# Designing a minibinder against a Formosa methyltransferase

The target was a methyltransferase from Formosa sp. Hel1_33_131, or possibly one domain of it. Its binding site combined a hydrophobic patch, formed by helix and strand residues, with a charged and polar rim.

Target sequence: MLTNCFYDHTNYNIYQQLSSKDSKSKFLIRLGAYFKFENCFVPDTIDPKFKHALNLVQNISTFKTIDDLINKKQEVLKTPCLIYLDLKTIELHSISVLFQIYDRDSLILIPSIRGTKTRFEHWNQLKSQSEVSVSIDAFYWGLLFFRTEQPKEHFTIRL

Starting binder, 64 residues in three helices: MRRRLEELKSQIDRLFSIFKIFFDDDEAYRILEELEREFERNPSEETYKRIMRKLRRFLRERQQ

The structures were computed, and each effect on binding was a model's judgment of the interface rather than a measurement. Every mutant was made from, and compared with, the best design so far, called the parent sequence.

## The first helix and its support from the third

Glutamate in place of Ser10, with arginine in place of Gln11, left predicted binding about the same. These first-helix residues gained salt bridges to target Arg147 and Glu153 respectively, but hydrogen bonds nearer the start of the helix were lost, perhaps offsetting the gain.

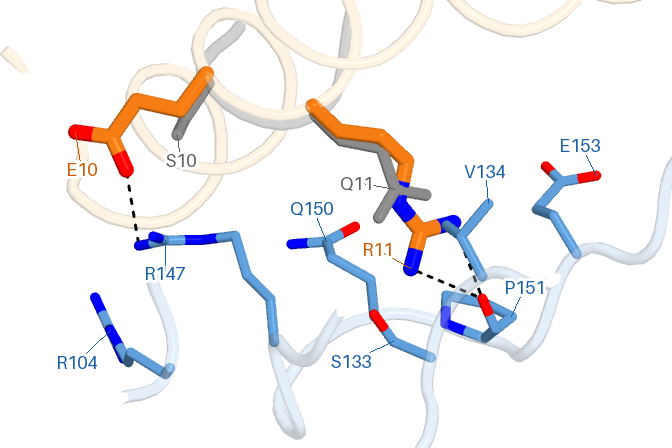
Glutamate in place of Ser10 and arginine in place of Gln11 (old side chains gray, new orange), with target Arg147, Gln150 and Glu153 in blue. Only one of the repeated predictions is pictured each time, with dashes for its possible hydrogen bonds; the text follows the consensus of the predictions, so the two can differ.

Glycine in place of Arg14, together with leucine in place of Met52, was predicted to weaken binding. Arg14 had formed a salt bridge with target Asp105 and lain against Phe145, which glycine could not do. On the third helix, Leu52 only grazed target Glu153, where methionine had rested. Either loss could have mattered.

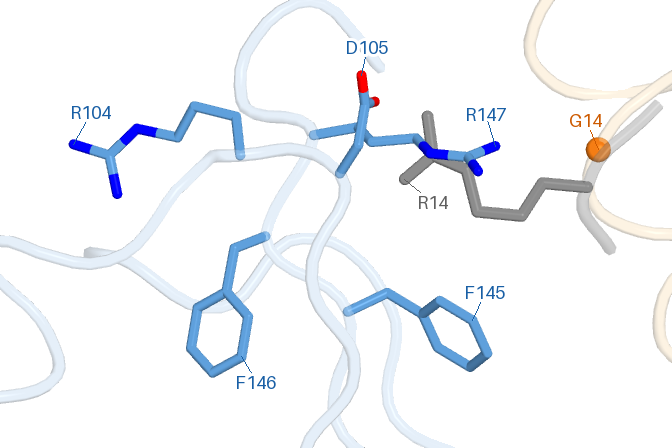
Glycine in place of Arg14, with target Asp105, Phe145 and Arg147.

Predicted binding hardly changed with threonine in place of Ser17 and proline in place of Arg62. Threonine gave up a hydrogen bond to target Tyr34 but touched both that ring and Phe35. Position 62 lay near the binder's end, barely reaching the target, which may explain why a helix-breaking proline was tolerated.

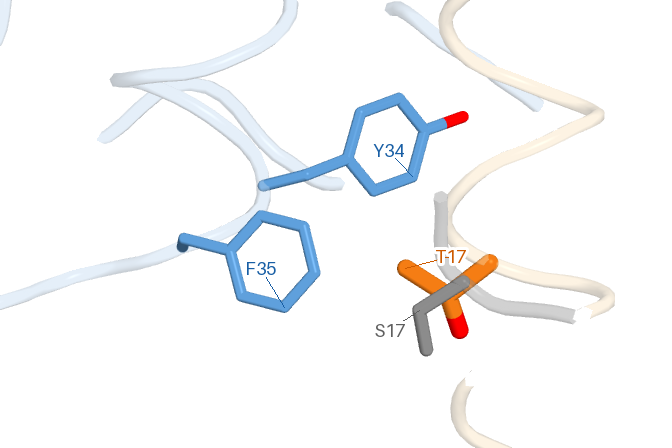
Threonine in place of Ser17, with target Tyr34 and Phe35.

## The hydrophobic patch and the neighboring strand

Valine in place of Ser17, plus asparagine in place of Phe19, was predicted to weaken binding greatly. The binder could no longer be placed reliably, so its new contacts were unknown. Phe19 had covered target Ile136, Phe155 and Ile157, a greasy surface probably ill suited to a small amide, while valine lacked the hydroxyl that had bonded to target Tyr34.

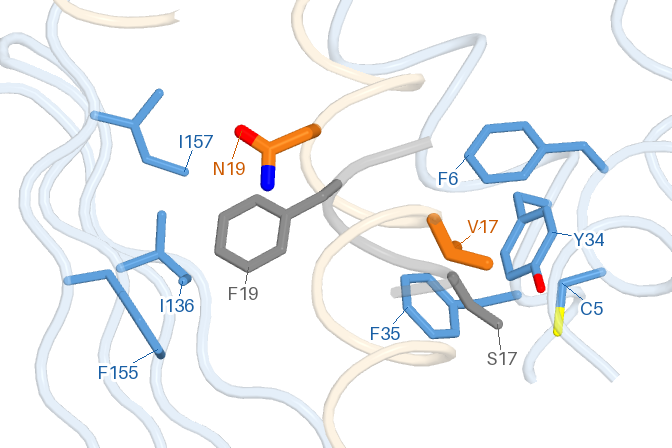
Valine in place of Ser17 and asparagine in place of Phe19, with target Tyr34, Ile136, Phe155 and Ile157.

With tyrosine in place of both Phe22 and Leu59, predicted binding weakened sharply, again without a dependable arrangement of the complex. Phe22 had occupied a pocket lined by target residues including Phe27, Ala138 and Leu143, and Leu59 had leaned on target Phe155 and Ile157. Extra bulk and hydroxyl groups may have been hard to bury there.

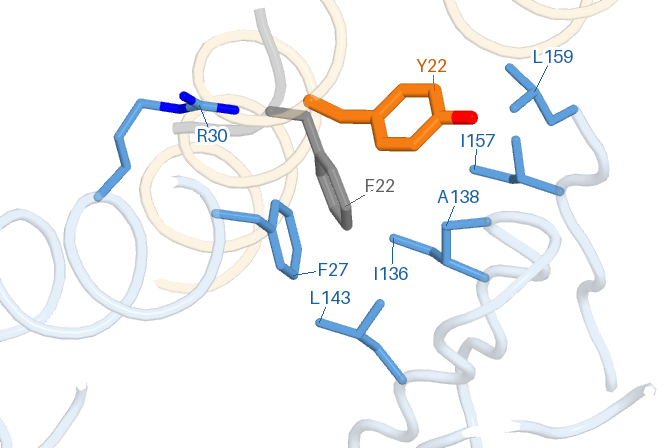
Tyrosine in place of Phe22, with target Phe27, Ala138 and Leu143.

A mutant with tyrosine in place of Leu8 and glutamate in place of Arg56 was predicted to bind more weakly. Position 8 moved its contact from target Pro151 to Gln150. Glu56 lost arginine's salt bridge to target Glu153 and its contact with Phe155, plausibly because the like charges repelled.

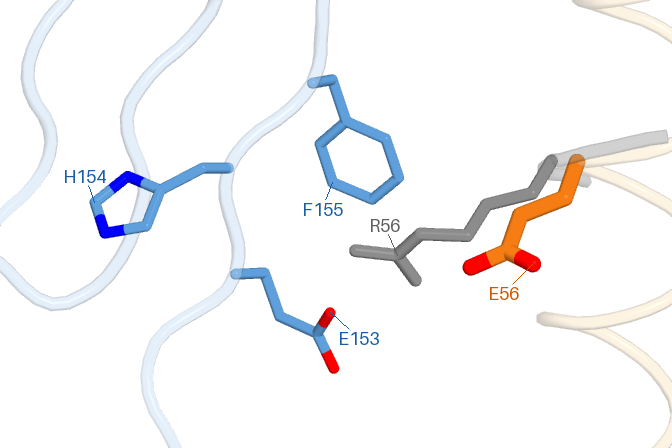
Glutamate in place of Arg56, with target Glu153, His154 and Phe155.

Leucine in place of both Phe16 and Phe22 was predicted to strengthen binding, and this mutant became the parent sequence. Position 16 had no lasting target contact before or after. Leu22 kept target Phe27, Ala138 and Leu159 but no longer reached Ile136, Leu143 or Ile157. The contacts did not explain the gain, although a smaller hydrophobic residue may have fitted more comfortably.

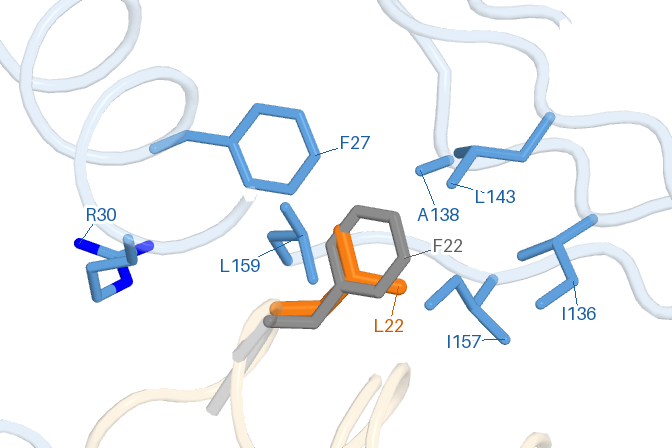
Leucine in place of Phe22, with target Phe27, Ala138 and Leu159.

Combining valine in place of Ser17 with aspartate in place of Phe23 greatly weakened predicted binding. Val17 touched target Tyr34 and Phe35 without serine's hydrogen bond, and Asp23 put a charge against target Leu159, where a ring had been. Threonine had lost the same bond without evident cost, casting suspicion on aspartate, though valine was never tested alone.

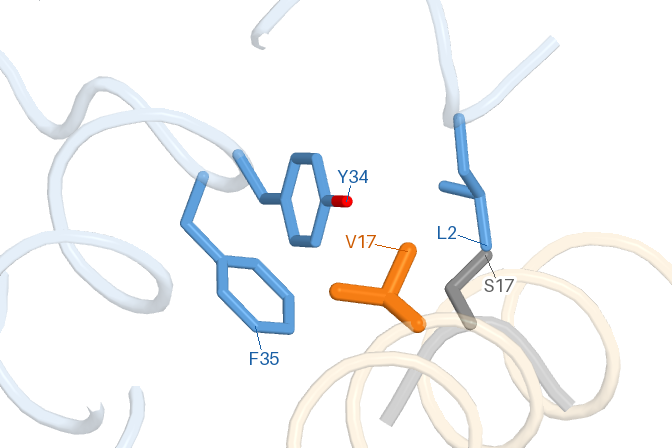
Valine in place of Ser17, with target Tyr34 and Phe35.

Tyrosine in place of Arg56, with isoleucine in place of Leu59, was predicted to weaken binding. Both third-helix positions kept their partners, but the salt bridge to target Glu153 became a hydrogen bond. The missing charge may have mattered, as may isoleucine's branching near the backbone, which suits helices less well.

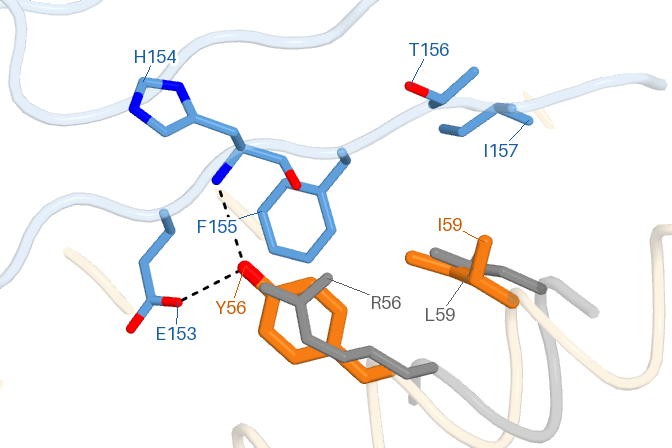
Tyrosine in place of Arg56 and isoleucine in place of Leu59, with target Glu153, Phe155 and Ile157.

## The polar rim and the patch it borders

Predicted binding became far weaker with tyrosine in place of Glu7 and glutamine in place of Arg56. Tyr7 rested on target Glu149 but lost glutamate's links to target Arg147 and Gln150. Gln56 still touched target Phe155, without arginine's bonds to Glu153 and the His154 backbone. Losing polar anchors on both helices probably loosened this side of the interface.

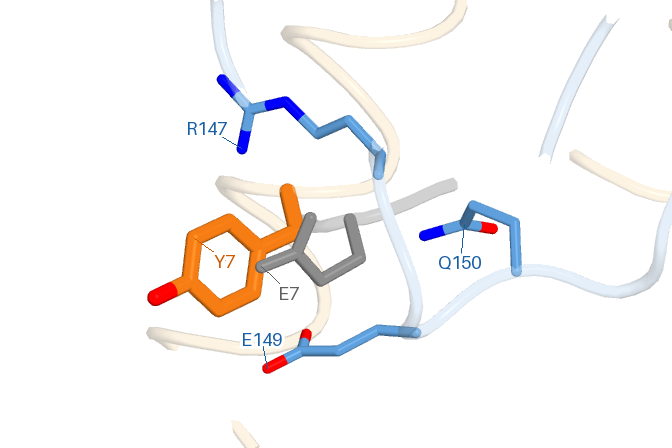
Tyrosine in place of Glu7, with target Arg147, Glu149 and Gln150.

Glutamate in place of Ile18, alongside tyrosine in place of Leu59, was predicted to weaken binding severely. Ile18 had nestled among target Phe35, Ile136, Leu143 and Phe145. The binder now shifted, with Glu18 pairing with target Arg147 and Tyr59 moving onto target Thr156 and Arg158. The new salt bridge apparently could not repay the disturbed hydrophobic packing.

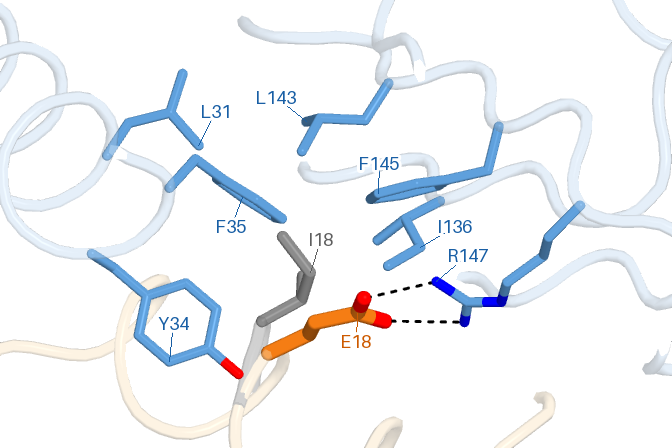
Glutamate in place of Ile18, with target Phe35, Ile136, Phe145 and Arg147.

Tyrosine in place of Asp24 and arginine in place of Gln63 made little difference to predicted binding. In the binder's loop, Tyr24 exchanged polar bonds to target Tyr15 and Arg30 for packing against those residues and Phe6. Arg63 stayed on target Ile157 and Arg158 but lost a hydrogen bond to the Thr156 backbone. Gains and losses may have balanced, and neither mutation was kept.

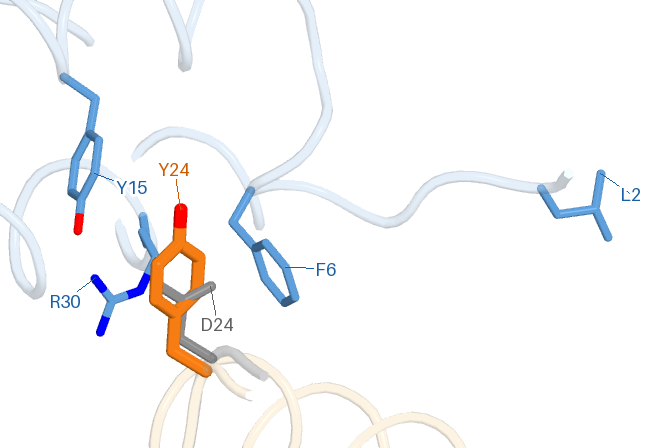
Tyrosine in place of Asp24, with target Phe6, Tyr15 and Arg30.

Glycine in place of Glu7, with methionine in place of Arg14, was predicted to strengthen binding, and both entered the parent sequence. Gly7 gave up glutamate's bonds to the rim. Met14 lost the salt bridge to target Asp105 but lay against that residue, Phe35 and Phe145, while binder Gln11 gained a hydrogen bond to target Ser133. A flexible, neutral chain may have suited this aromatic spot near target Arg147, though neither mutation was isolated.

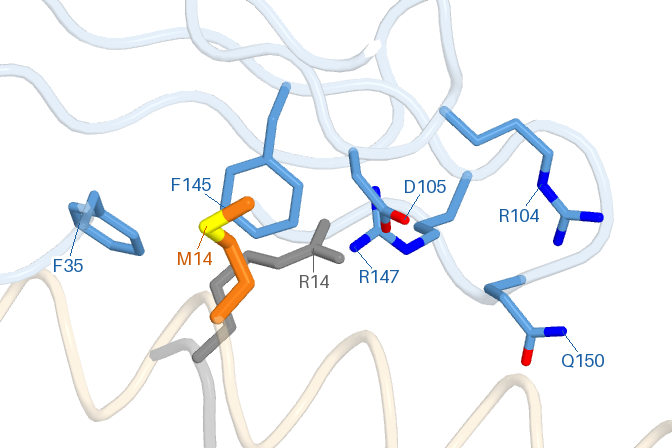
Methionine in place of Arg14, with target Phe35, Asp105 and Phe145.

## The first helix against the target's aromatic residues

Tryptophan in place of Ser17 and glutamine in place of Ile18 gave much weaker predicted binding. The binder changed position, and Trp17 reached target Arg147 while losing serine's hydrogen bond. Gln18 left target Phe35 and Ile136 and bonded to Gln150, suggesting that a polar residue here preferred the rim. Tryptophan's bulk could also have driven the shift.

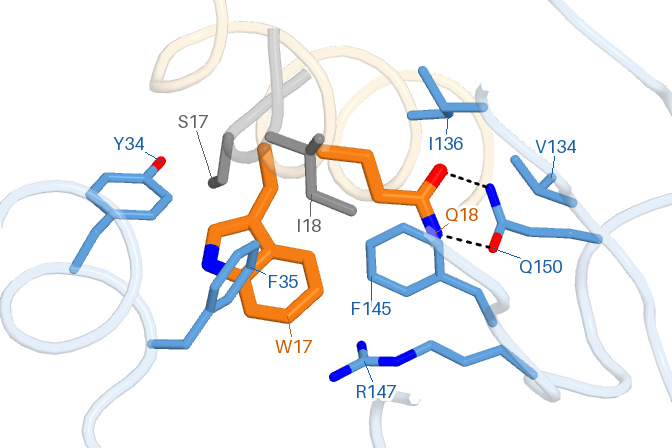
Tryptophan in place of Ser17 and glutamine in place of Ile18, with target Tyr34, Phe35, Phe145 and Gln150.

Serine in place of Asp13, with arginine in place of Met14, was predicted to weaken binding. Neither residue at position 13 engaged the target consistently. Arg14 bonded to the backbone of target Arg104 but lost contact with Phe35 and sat near the like charge of Arg147, consistent with methionine being the better fit.

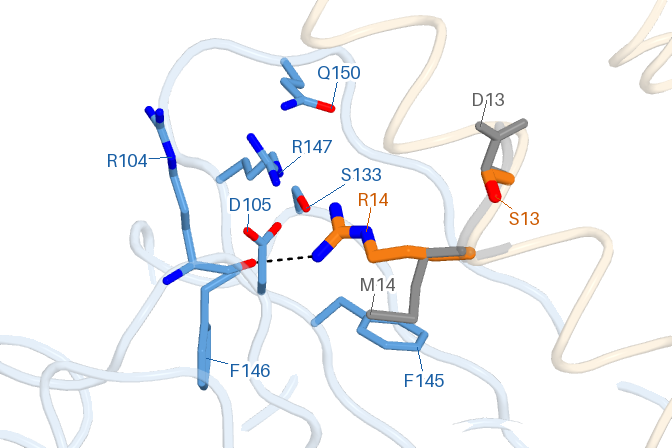
Serine in place of Asp13 and arginine in place of Met14, with target Arg104, Phe145 and Arg147.

When arginine in place of Met14 came with alanine in place of Ile21, predicted binding also weakened. This time Arg14 kept target Phe35 but left Asp105. Ala21 retained target Phe27, Arg30, Leu31 and Tyr34 but fell short of Phe35. It probably filled the space less well, though its effect could not be separated from arginine's.

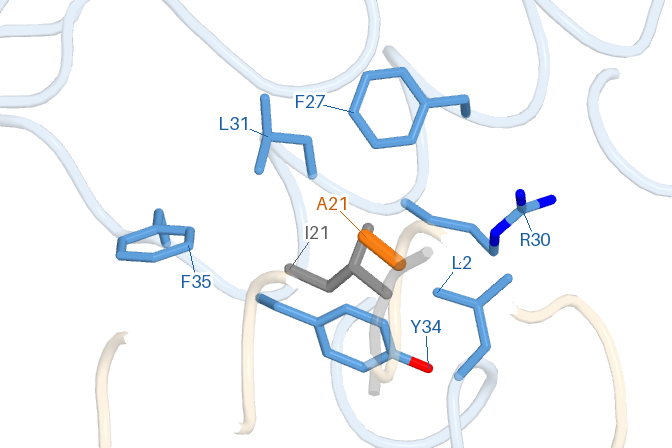
Alanine in place of Ile21, with target Phe27, Leu31, Tyr34 and Phe35.

## The pocket beside target Phe27

Threonine in place of Leu22, plus leucine in place of Tyr48, was predicted to weaken binding greatly. Thr22 touched target Ile157 and Leu159 but lost Phe27 and Ala138, perhaps being too small and polar. On the third helix, Leu48 kept neither tyrosine's contact with target Pro151 nor its hydrogen bond to Glu153.

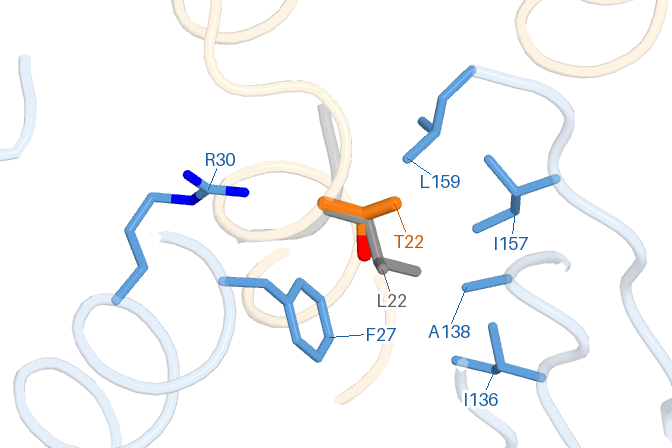
Threonine in place of Leu22, with target Phe27, Ala138, Ile157 and Leu159.

With tryptophan in place of Leu22 and phenylalanine in place of Arg56, predicted binding weakened steeply. Trp22 met target Trp141 instead of Ala138, suggesting that it was too large to sit as leucine had. Phe56 stayed on target Phe155 but could not make arginine's bonds to Glu153 and His154.

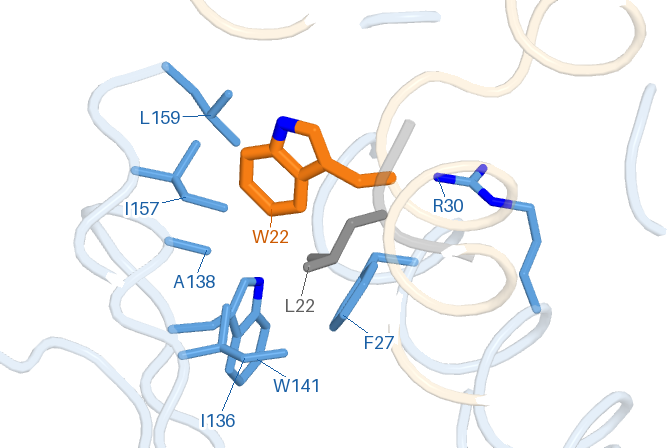
Tryptophan in place of Leu22, with target Phe27, Ala138 and Trp141.

## The whole interface

The best design carried glycine in place of Glu7, methionine in place of Arg14, and leucine in place of both Phe16 and Phe22. Its interface was modelled with confidence, and its predicted binding was far better than the starting binder's.

Final binder: MRRRLEGLKSQIDMLLSIFKILFDDDEAYRILEELEREFERNPSEETYKRIMRKLRRFLRERQQ

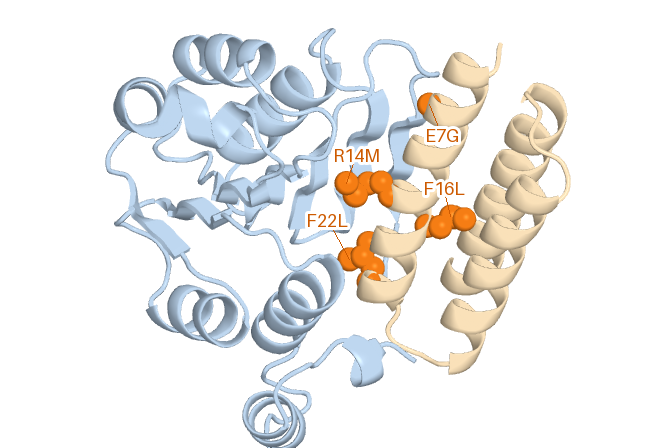
The final complex, with the target pale blue, the binder pale orange and the side chains that differ from the start as orange spheres.

The predictions favored a binder with a hydrophobic first-helix face: Met14 and Ile18 against target Phe35 and Phe145, Leu15 and Phe19 against target Ile136 and Phe155, and Ile21, a medium-sized Leu22 and Phe23 around target Phe27 and Leu159. From the third helix, Leu55 and Leu59 covered target Phe155, while Tyr48 and a positively charged Arg56 held target Glu153. Binder Gln11 and a small Ser17 supplied hydrogen bonds at the edges.

Because mutations came in pairs, individual preferences remained inferences. The predictions favored avoiding polar or charged residues at binder positions 18, 19 and 23, keeping tyrosine, tryptophan and threonine out of position 22, and leaving Arg56 and Leu59 intact. Extra salt bridges at the rim brought no evident advantage.